User: The target is the ribosomal silencing factor RsfS from Bacillota: MDQLTRVVIDAIEDKKGTDIRVYDMKTLSPFMDTMIVCSTQNLRQNNAVVQSIKDKLKEEGLECDMRVEGRQDSKWILVDLKDVVVNVFVQDERDFYGLDKLYRDVFIDRTEEADSTGEEPGA
The starting binder is a nanobody: QVQLVETGGGLVQAGGSLRLSCAASGNISSILFMGWFRQAPGKQRELVAAILGSRIPIYADSVKGRFTISRDNTKGSVYLQMNSLKPEDTAVYYCAAKATTSSGSMKPYWGRGTQVTVSS

Here is the predicted structure of the unmutated complex.
């Protein structure tokens, strides 16, 4: 899992985003490598997650354009980092659009990440 | 008031093509999502294809390589080119959007649906 994806996940977790799912989109889309979907409890938390992503990318010195679709009063915010696209949902909105079901076959199981300093994962 | 109007459905033989169009009207200020769902008899509604934000097409695995979605951002229209149609593509196809009007919140909008029937 690349550095950009890890930084985004950490940023989401810092603001208590939940049910973070990561999808490998390389075989399905020429427009992105990775899609991330996560849940929050309310609009304020949606916006906090987006700001956390911005702040953490700056802290890590990662150069990327960041485009945000959705207003601060939106239950669904799309954060476009070119190779990584993040979908931040208030929990009730997520199931309606079905992105998790649509891409279940390309889901990346993060529980198989190596326990030590980047040792080769099993597959 | 946002209204979505689908056109282009019909009967076609397997291997054929159809092009669906969906025109959006009303005071739309931004569109997060616009695309197509379908529902076959006895099945749950499923997402077929959509444009996320301004530029990112997504496709169900069952239609990838056969269907192409495009969007005319100046008209607020979305088009679904369906090639190499199969009998299992038979369904009612619904245009759907998640969009903001000038007055506020991001809301879902649905078309009335158009029937696509693919005969063997």
């Amino acid at each position: 899992m690349d550095q950009l994806t890890r930084v985004v996940i950490d940023a989401i977790e810092d603001k208590k985003g939940t049910d973070i799912r990561v999808y490998d989109m390389k075989t399905l889309s020429p427009f992105m490598d990775t899609m991330i979907v996560c849940s929050t409890q309310n609009l304020r938390q949606n916006n906090a997650v987006v700001q956390s992503i911005k702040d953490k990318l700056k802290e890590e010195g990662l150069e990327c354009d960041m485009r945000v679709e959705g207003r601060q009063d939106s239950k669904w915010i799309l954060v476009d980092l070119k190779d990584v696209v993040v979908n931040v949902f208030v929990q009730d909105e997520r199931d309606f659009y079905g992105l998790d079901k649509l891409y279940r076959d390309v889901f990346i199981d993060r529980t198989e990440e190596a326990d030590s300093t980047g040792e080769e994962p099993g597959a | 008031q946002v209204q979505l109007v689908e056109t282009g459905g019909g009967l076609v033989q397997a291997g054929g093509s159809l092009r669906l169009s969906c025109a959006a009207s009303g005071n739309i200020s931004s569109i997060l999502f616009m695309g197509w769902f379908r529902q076959a008899p006895g099945k749950q509604r499923e997402l077929v294809a959509a444009i996320l934000g301004s530029r990112i097409p997504i496709y169900a695995d069952s239609v990838k390589g056969r269907f192409t979605i495009s969007r005319d951002n100046t008209k607020g229209s979305v088009y679904l080119q369906m090639n190499s149609l199969k009998p299992e593509d038979t369904a009612v196809y619904y245009c759907a959007a998640k969009a903001t009007t000038s007055s506020g919140s991001m809301k879902p909008y649905w078309g009335r649906g158009t029937q696509v029937t693919v005969s063997s």
Where is the site?

Model: It spans target strands carrying Glu69, Trp76, Leu78 and Asp80, helical residues including Glu93, Phe96 and Tyr97, and loop residues such as Phe31 and Arg71. Numbering runs sequentially along each chain, not by an antibody scheme. All structures and effects on binding here are computed rather than measured.

User: The first mutant changes binder glycine 53 to asparagine, threonine 100 to arginine and proline 108 to glycine. What happens?

Model: Thr100 rests on target Arg71, while Gly53 grazes target Glu69 and Leu78, and Pro108 grazes Phe96 and Tyr97. The combination is computed to be unfavorable. No reliable pose emerges, so contacts cannot explain why.

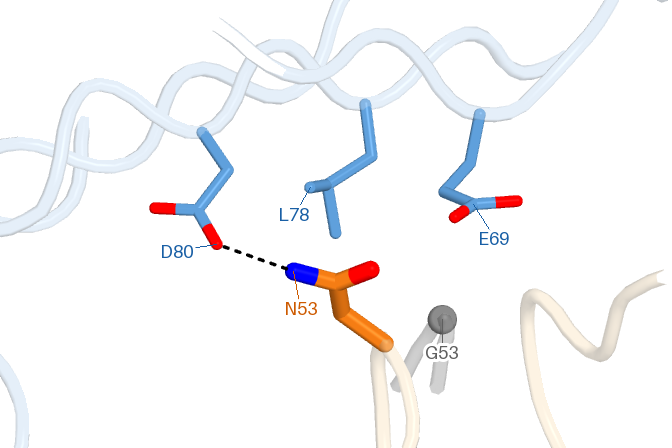
Binder glycine 53 to asparagine near Glu69, Leu78 and Asp80, with the old side chain gray, the new one orange and target residues blue. These views use one predicted model apiece and draw its polar contacts as dashes; the discussion ignores those that don't recur across predictions.

User: What about proline 57 to tyrosine, serine 102 to arginine and methionine 106 to aspartate?

Model: Pro57 in CDR2 lies against target Phe31. In CDR3, Ser102 has no lasting contact and Met106 skims target Gly70 and Ser74. This mutant is predicted to bind more tightly and becomes the running best. Tyr57 keeps the Phe31 contact, Asp106 hydrogen-bonds to Ser74, and binder Ser54 gains a backbone hydrogen bond with target Glu69. Binder Asp61 also no longer sits near the like-charged target Asp105. These changes may all help, but no single edit can take credit.

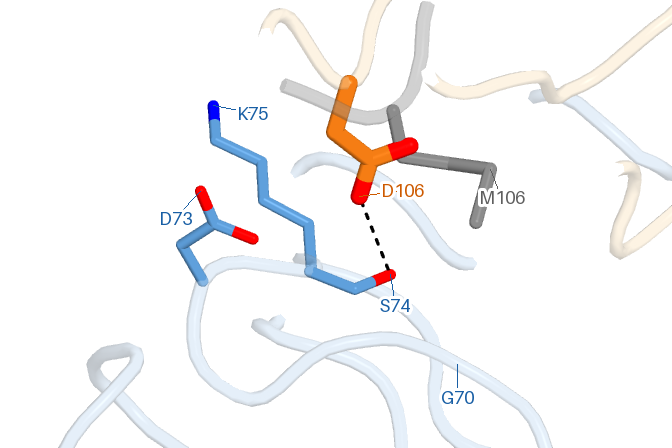
Binder methionine 106 to aspartate near target Gly70 and Ser74.

User: And isoleucine 56 to aspartate, tyrosine 57 to phenylalanine and threonine 100 to tyrosine?

Model: The old residues touch target Val85, Phe31 and Arg71, respectively. The mutant is predicted to bind far more weakly than the running best, and its placement is uncertain. A charge beside nonpolar Val85 could be costly, though that edit is not isolated.

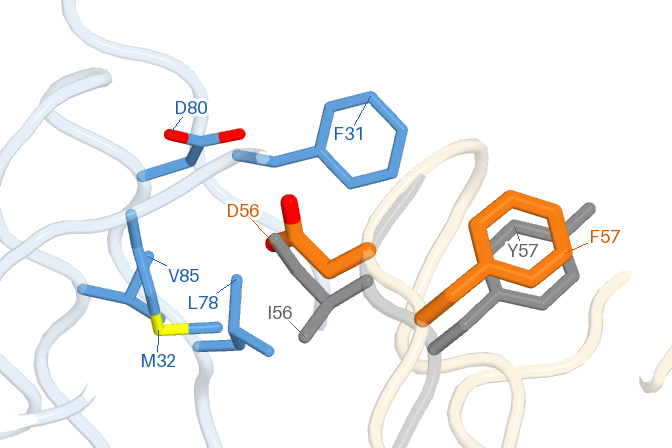
Binder isoleucine 56 to aspartate and tyrosine 57 to phenylalanine near target Phe31, Met32 and Val85.

User: How does lysine 98 to aspartate fare alone?

Model: Lys98 in CDR3 forms a salt bridge with target Glu93. Reversing its charge is computed to be strongly favorable, and the edit is carried forward. Asp98 packs against target Tyr97. Binder Ser30, Leu32 and Pro108 gain contacts with target Arg71, Leu78 and Tyr97, respectively, while binder Ile58 leaves target Tyr103. The shorter side chain may let the loops settle closer, outweighing the lost salt bridge.

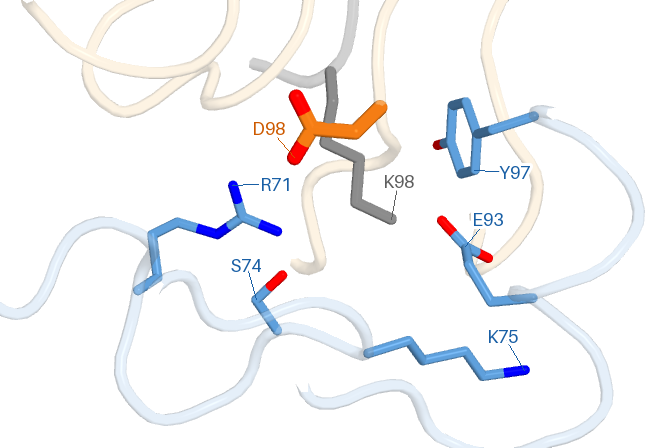
Binder lysine 98 to aspartate near target Glu93 and Tyr97.

User: What of arginine 55 to phenylalanine with isoleucine 58 to leucine, in CDR2?

Model: Arg55 forms a salt bridge with target Asp80 and hydrogen-bonds to the target backbone at Phe31 and Lys82. Ile58 brushes target Leu99, Leu102 and Tyr103. The pair is computed to be strongly unfavorable and yields no dependable pose. A plausible cause is that phenylalanine cannot make arginine's polar links.

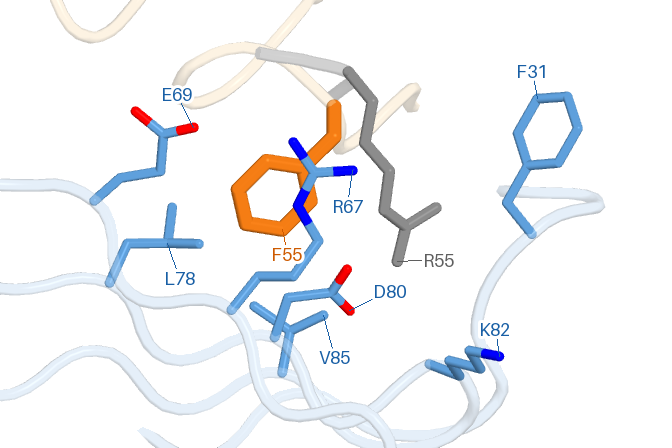
Binder arginine 55 to phenylalanine near target Phe31, Asp80 and Lys82.

User: And aspartate 98 to methionine?

Model: Asp98 sits against target Tyr97. With methionine, the nanobody is predicted to bind much more weakly. Met98 still touches Tyr97, but binder Ser30, Leu32 and Phe37 lose their respective contacts with target Arg71, Leu78 and Tyr97. As with lysine, a long side chain may hold its neighbors away.

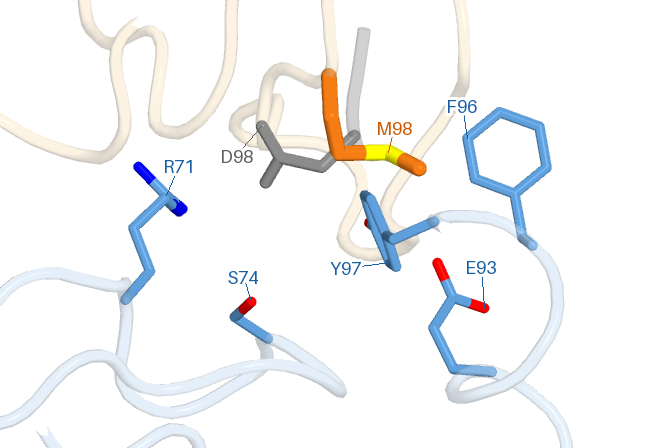
Binder aspartate 98 to methionine near target Glu93, Phe96 and Tyr97.

User: What does serine 30 to aspartate do?

Model: Ser30 in CDR1 touches target Arg71. Predicted binding is about the same, so serine stays. Asp30 adds a salt bridge to Arg71, but binder Thr100 loses its contact with that arginine, and the two effects may cancel.

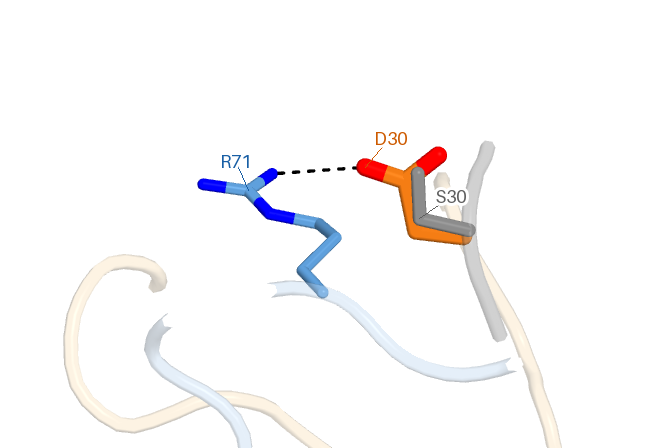
Binder serine 30 to aspartate beside target Arg71.

User: How about phenylalanine 33 to isoleucine, tyrosine 57 to phenylalanine and aspartate 98 to glutamate?

Model: All three meet target aromatics: Phe33 in CDR1 lies on Trp76 and Tyr97, Tyr57 on Phe31, and Asp98 on Tyr97. Together the edits are computed to be highly unfavorable. Without a trustworthy pose, the lost ring at 33 and the extra length at 98 remain only suspects.

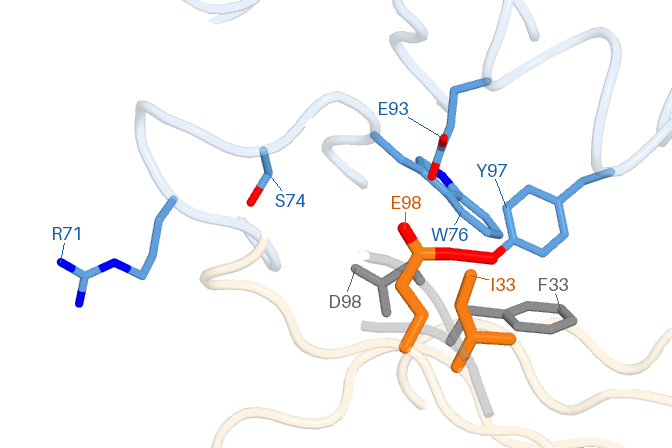
Binder aspartate 98 to glutamate and phenylalanine 33 to isoleucine near target Trp76, Glu93 and Tyr97.

User: And serine 30 to aspartate, leucine 32 to glutamine and aspartate 98 to glutamine?

Model: Leu32 nestles against target Glu69, Trp76, Ile77 and Leu78, while Ser30 and Asp98 touch target Arg71 and Tyr97. This mutant is predicted to bind far more weakly. Yet Asp30 pairs with Arg71, Gln32 hydrogen-bonds to target Ser74 and nearby backbone, and Gln98 hydrogen-bonds to Tyr97. Of leucine's packing partners, only Trp76 remains. Polar groups must shed water to enter an interface, so the new bonds may not repay the lost packing.

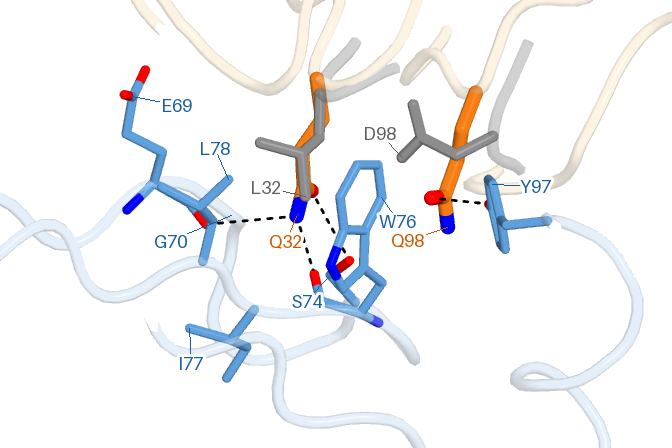
Binder leucine 32 to glutamine and aspartate 98 to glutamine near target Glu69, Trp76 and Tyr97.

User: What about alanine 97 to phenylalanine with alanine 99 to arginine?

Model: Both CDR3 alanines lightly touch target Tyr97, and Ala99 also grazes target Glu93. Enlarging them is computed to be strongly unfavorable. Neither new side chain finds a stable partner, and binder Ile56 loses target Met32. The added bulk may shift the pose.

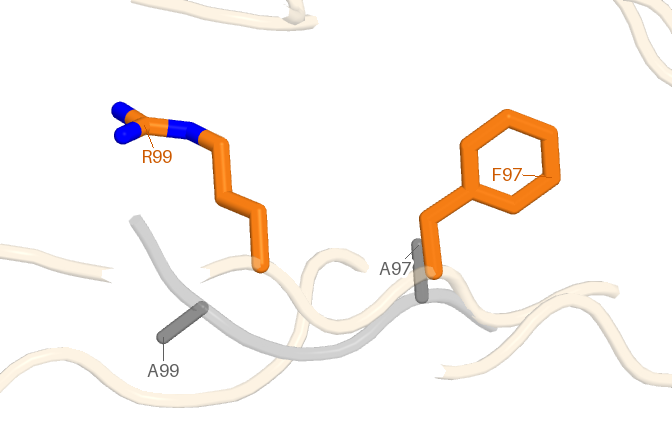
Binder alanine 97 to phenylalanine and alanine 99 to arginine, with the old binder laid onto the new pose and no target residue close enough to draw.

User: And arginine 55 to tyrosine with alanine 96 to isoleucine?

Model: Arg55 holds target Asp80 and the backbone of Phe31 and Lys82, while Ala96 touches target Phe96. The result is predicted to bind much more weakly. Ile96 reaches both Phe96 and Tyr97 on the target, but Tyr55 merely brushes Phe31, and binder Tyr57 loses its packing there. Losing arginine's network is again a likely cause, though neither replacement is made alone.

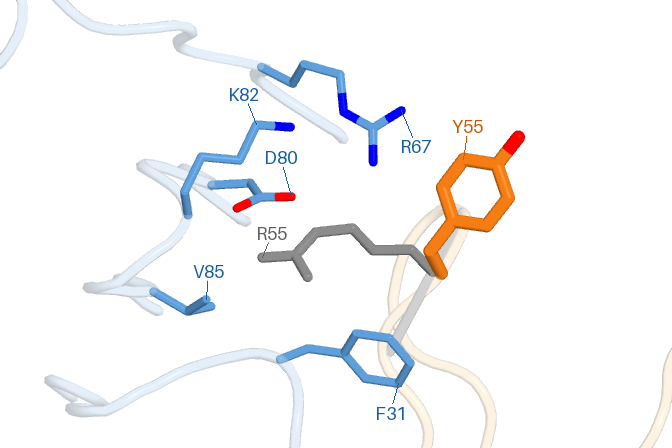
Binder arginine 55 to tyrosine near target Phe31, Asp80 and Lys82.

User: What comes of serine 30 to methionine, alanine 96 to leucine and alanine 99 to glycine?

Model: Ser30 touches target Arg71, Ala96 meets target Phe96, and Ala99 skims target Glu93 and Tyr97. This set is computed to be very unfavorable. Leu96 adds a Tyr97 contact, but Met30 and Gly99 hold none, and binder Ile56 parts from target Met32. Glycine may also loosen CDR3.

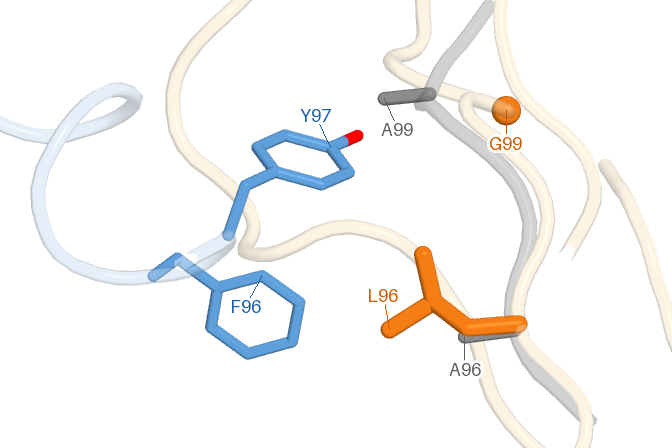
Binder alanine 96 to leucine and alanine 99 to glycine near target Phe96 and Tyr97.

User: And alanine 99 to glutamate by itself?

Model: Ala99 makes only glancing contact with target Glu93 and Tyr97. The glutamate mutant is predicted to bind far more weakly. Glu99 finds no steady partner, and binder Ser30 loses target Arg71. Binder Asp98 gains a hydrogen bond to Tyr97 but sits close to the like-charged Glu93. Alanine may matter by shaping the loop, which would also fit the arginine and glycine mutants.

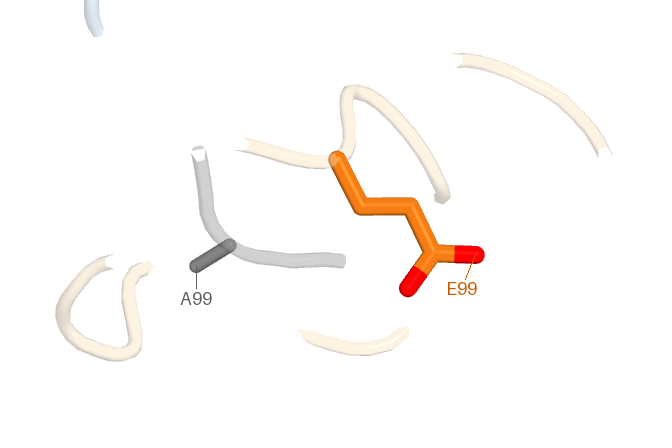
Binder alanine 99 to glutamate, with the old binder laid onto the new pose and no target residue within drawing range.

User: How about serine 54 to tyrosine with aspartate 98 to asparagine?

Model: Ser54 in CDR2 hydrogen-bonds to target Glu69, and Asp98 rests on target Tyr97. This mutant is predicted to bind far more tightly and becomes the running best. Tyr54 keeps the backbone bond with Glu69, lies against target Arg67 and hydrogen-bonds to target Lys82. Asn98 packs against target Trp76 and Tyr97 and hydrogen-bonds to Glu93 and Tyr97. Asparagine keeps aspartate's size while offering a donor to the acidic Glu93, which plausibly helps, but the two edits' shares are unknown.

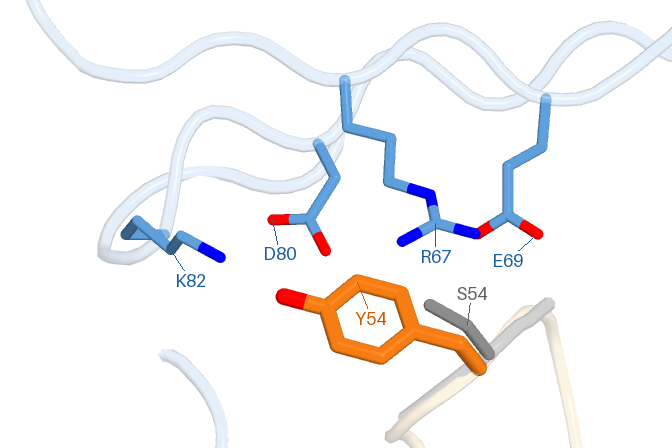
Binder serine 54 to tyrosine near target Arg67, Glu69 and Lys82.

User: And tyrosine 57 to valine?

Model: Tyr57 leans on target Phe31. The edit is computed to be unfavorable, so tyrosine stays. Val57 still touches Phe31 and binder Ile58 regains target Tyr103, but framework Arg45 loses its packing against target Phe96. A broad ring may cover Phe31 better than valine or proline does.

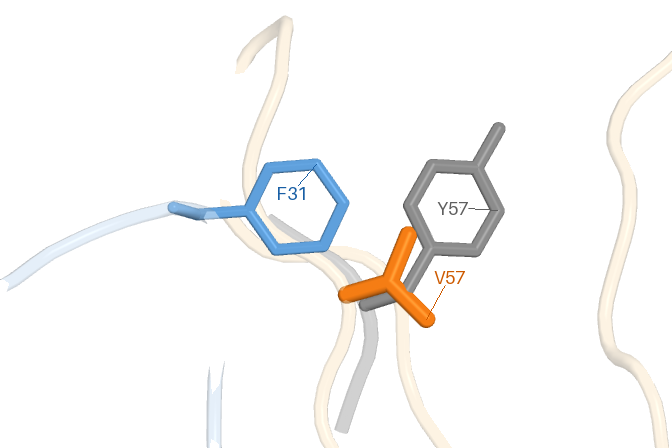
Binder tyrosine 57 to valine beside target Phe31.

User: Which design is best overall?

Model: The one carrying Tyr54, Tyr57, Asn98, Arg102 and Asp106, which has a confidently modelled interface and is predicted to bind far more tightly than the start: QVQLVETGGGLVQAGGSLRLSCAASGNISSILFMGWFRQAPGKQRELVAAILGYRIYIYADSVKGRFTISRDNTKGSVYLQMNSLKPEDTAVYYCAANATTRSGSDKPYWGRGTQVTVSS

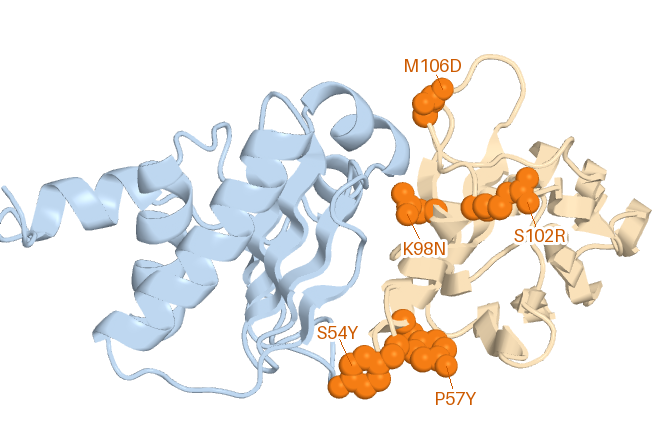
The whole final complex, with the target pale blue, the binder pale orange and side chains that differ from the start as orange spheres.

User: What does this target want from a binder?

Model: The predictions favor a nonpolar core, with binder Leu32, Phe33 and Leu52 on target Trp76, and framework Phe37, Trp110 and Leu47 on target Tyr97, Phe96 and Leu102. In CDR2, they favor Arg55 for target Asp80 and nearby backbone, nonpolar Ile56 against target Met32 and Val85, and tyrosines at 54 and 57. Most of these preferences are inferred from contacts or combined edits.

Single edits point to a short polar residue at binder 98, alanine over glutamate at 99, and tyrosine over valine at 57. The predictions argue against long side chains at 98, extra bulk at 96, 97 or 99, polar replacements at 32 or 56, and removing Arg55. An added salt bridge or hydrogen bond need not tighten predicted binding when packing is lost along with it.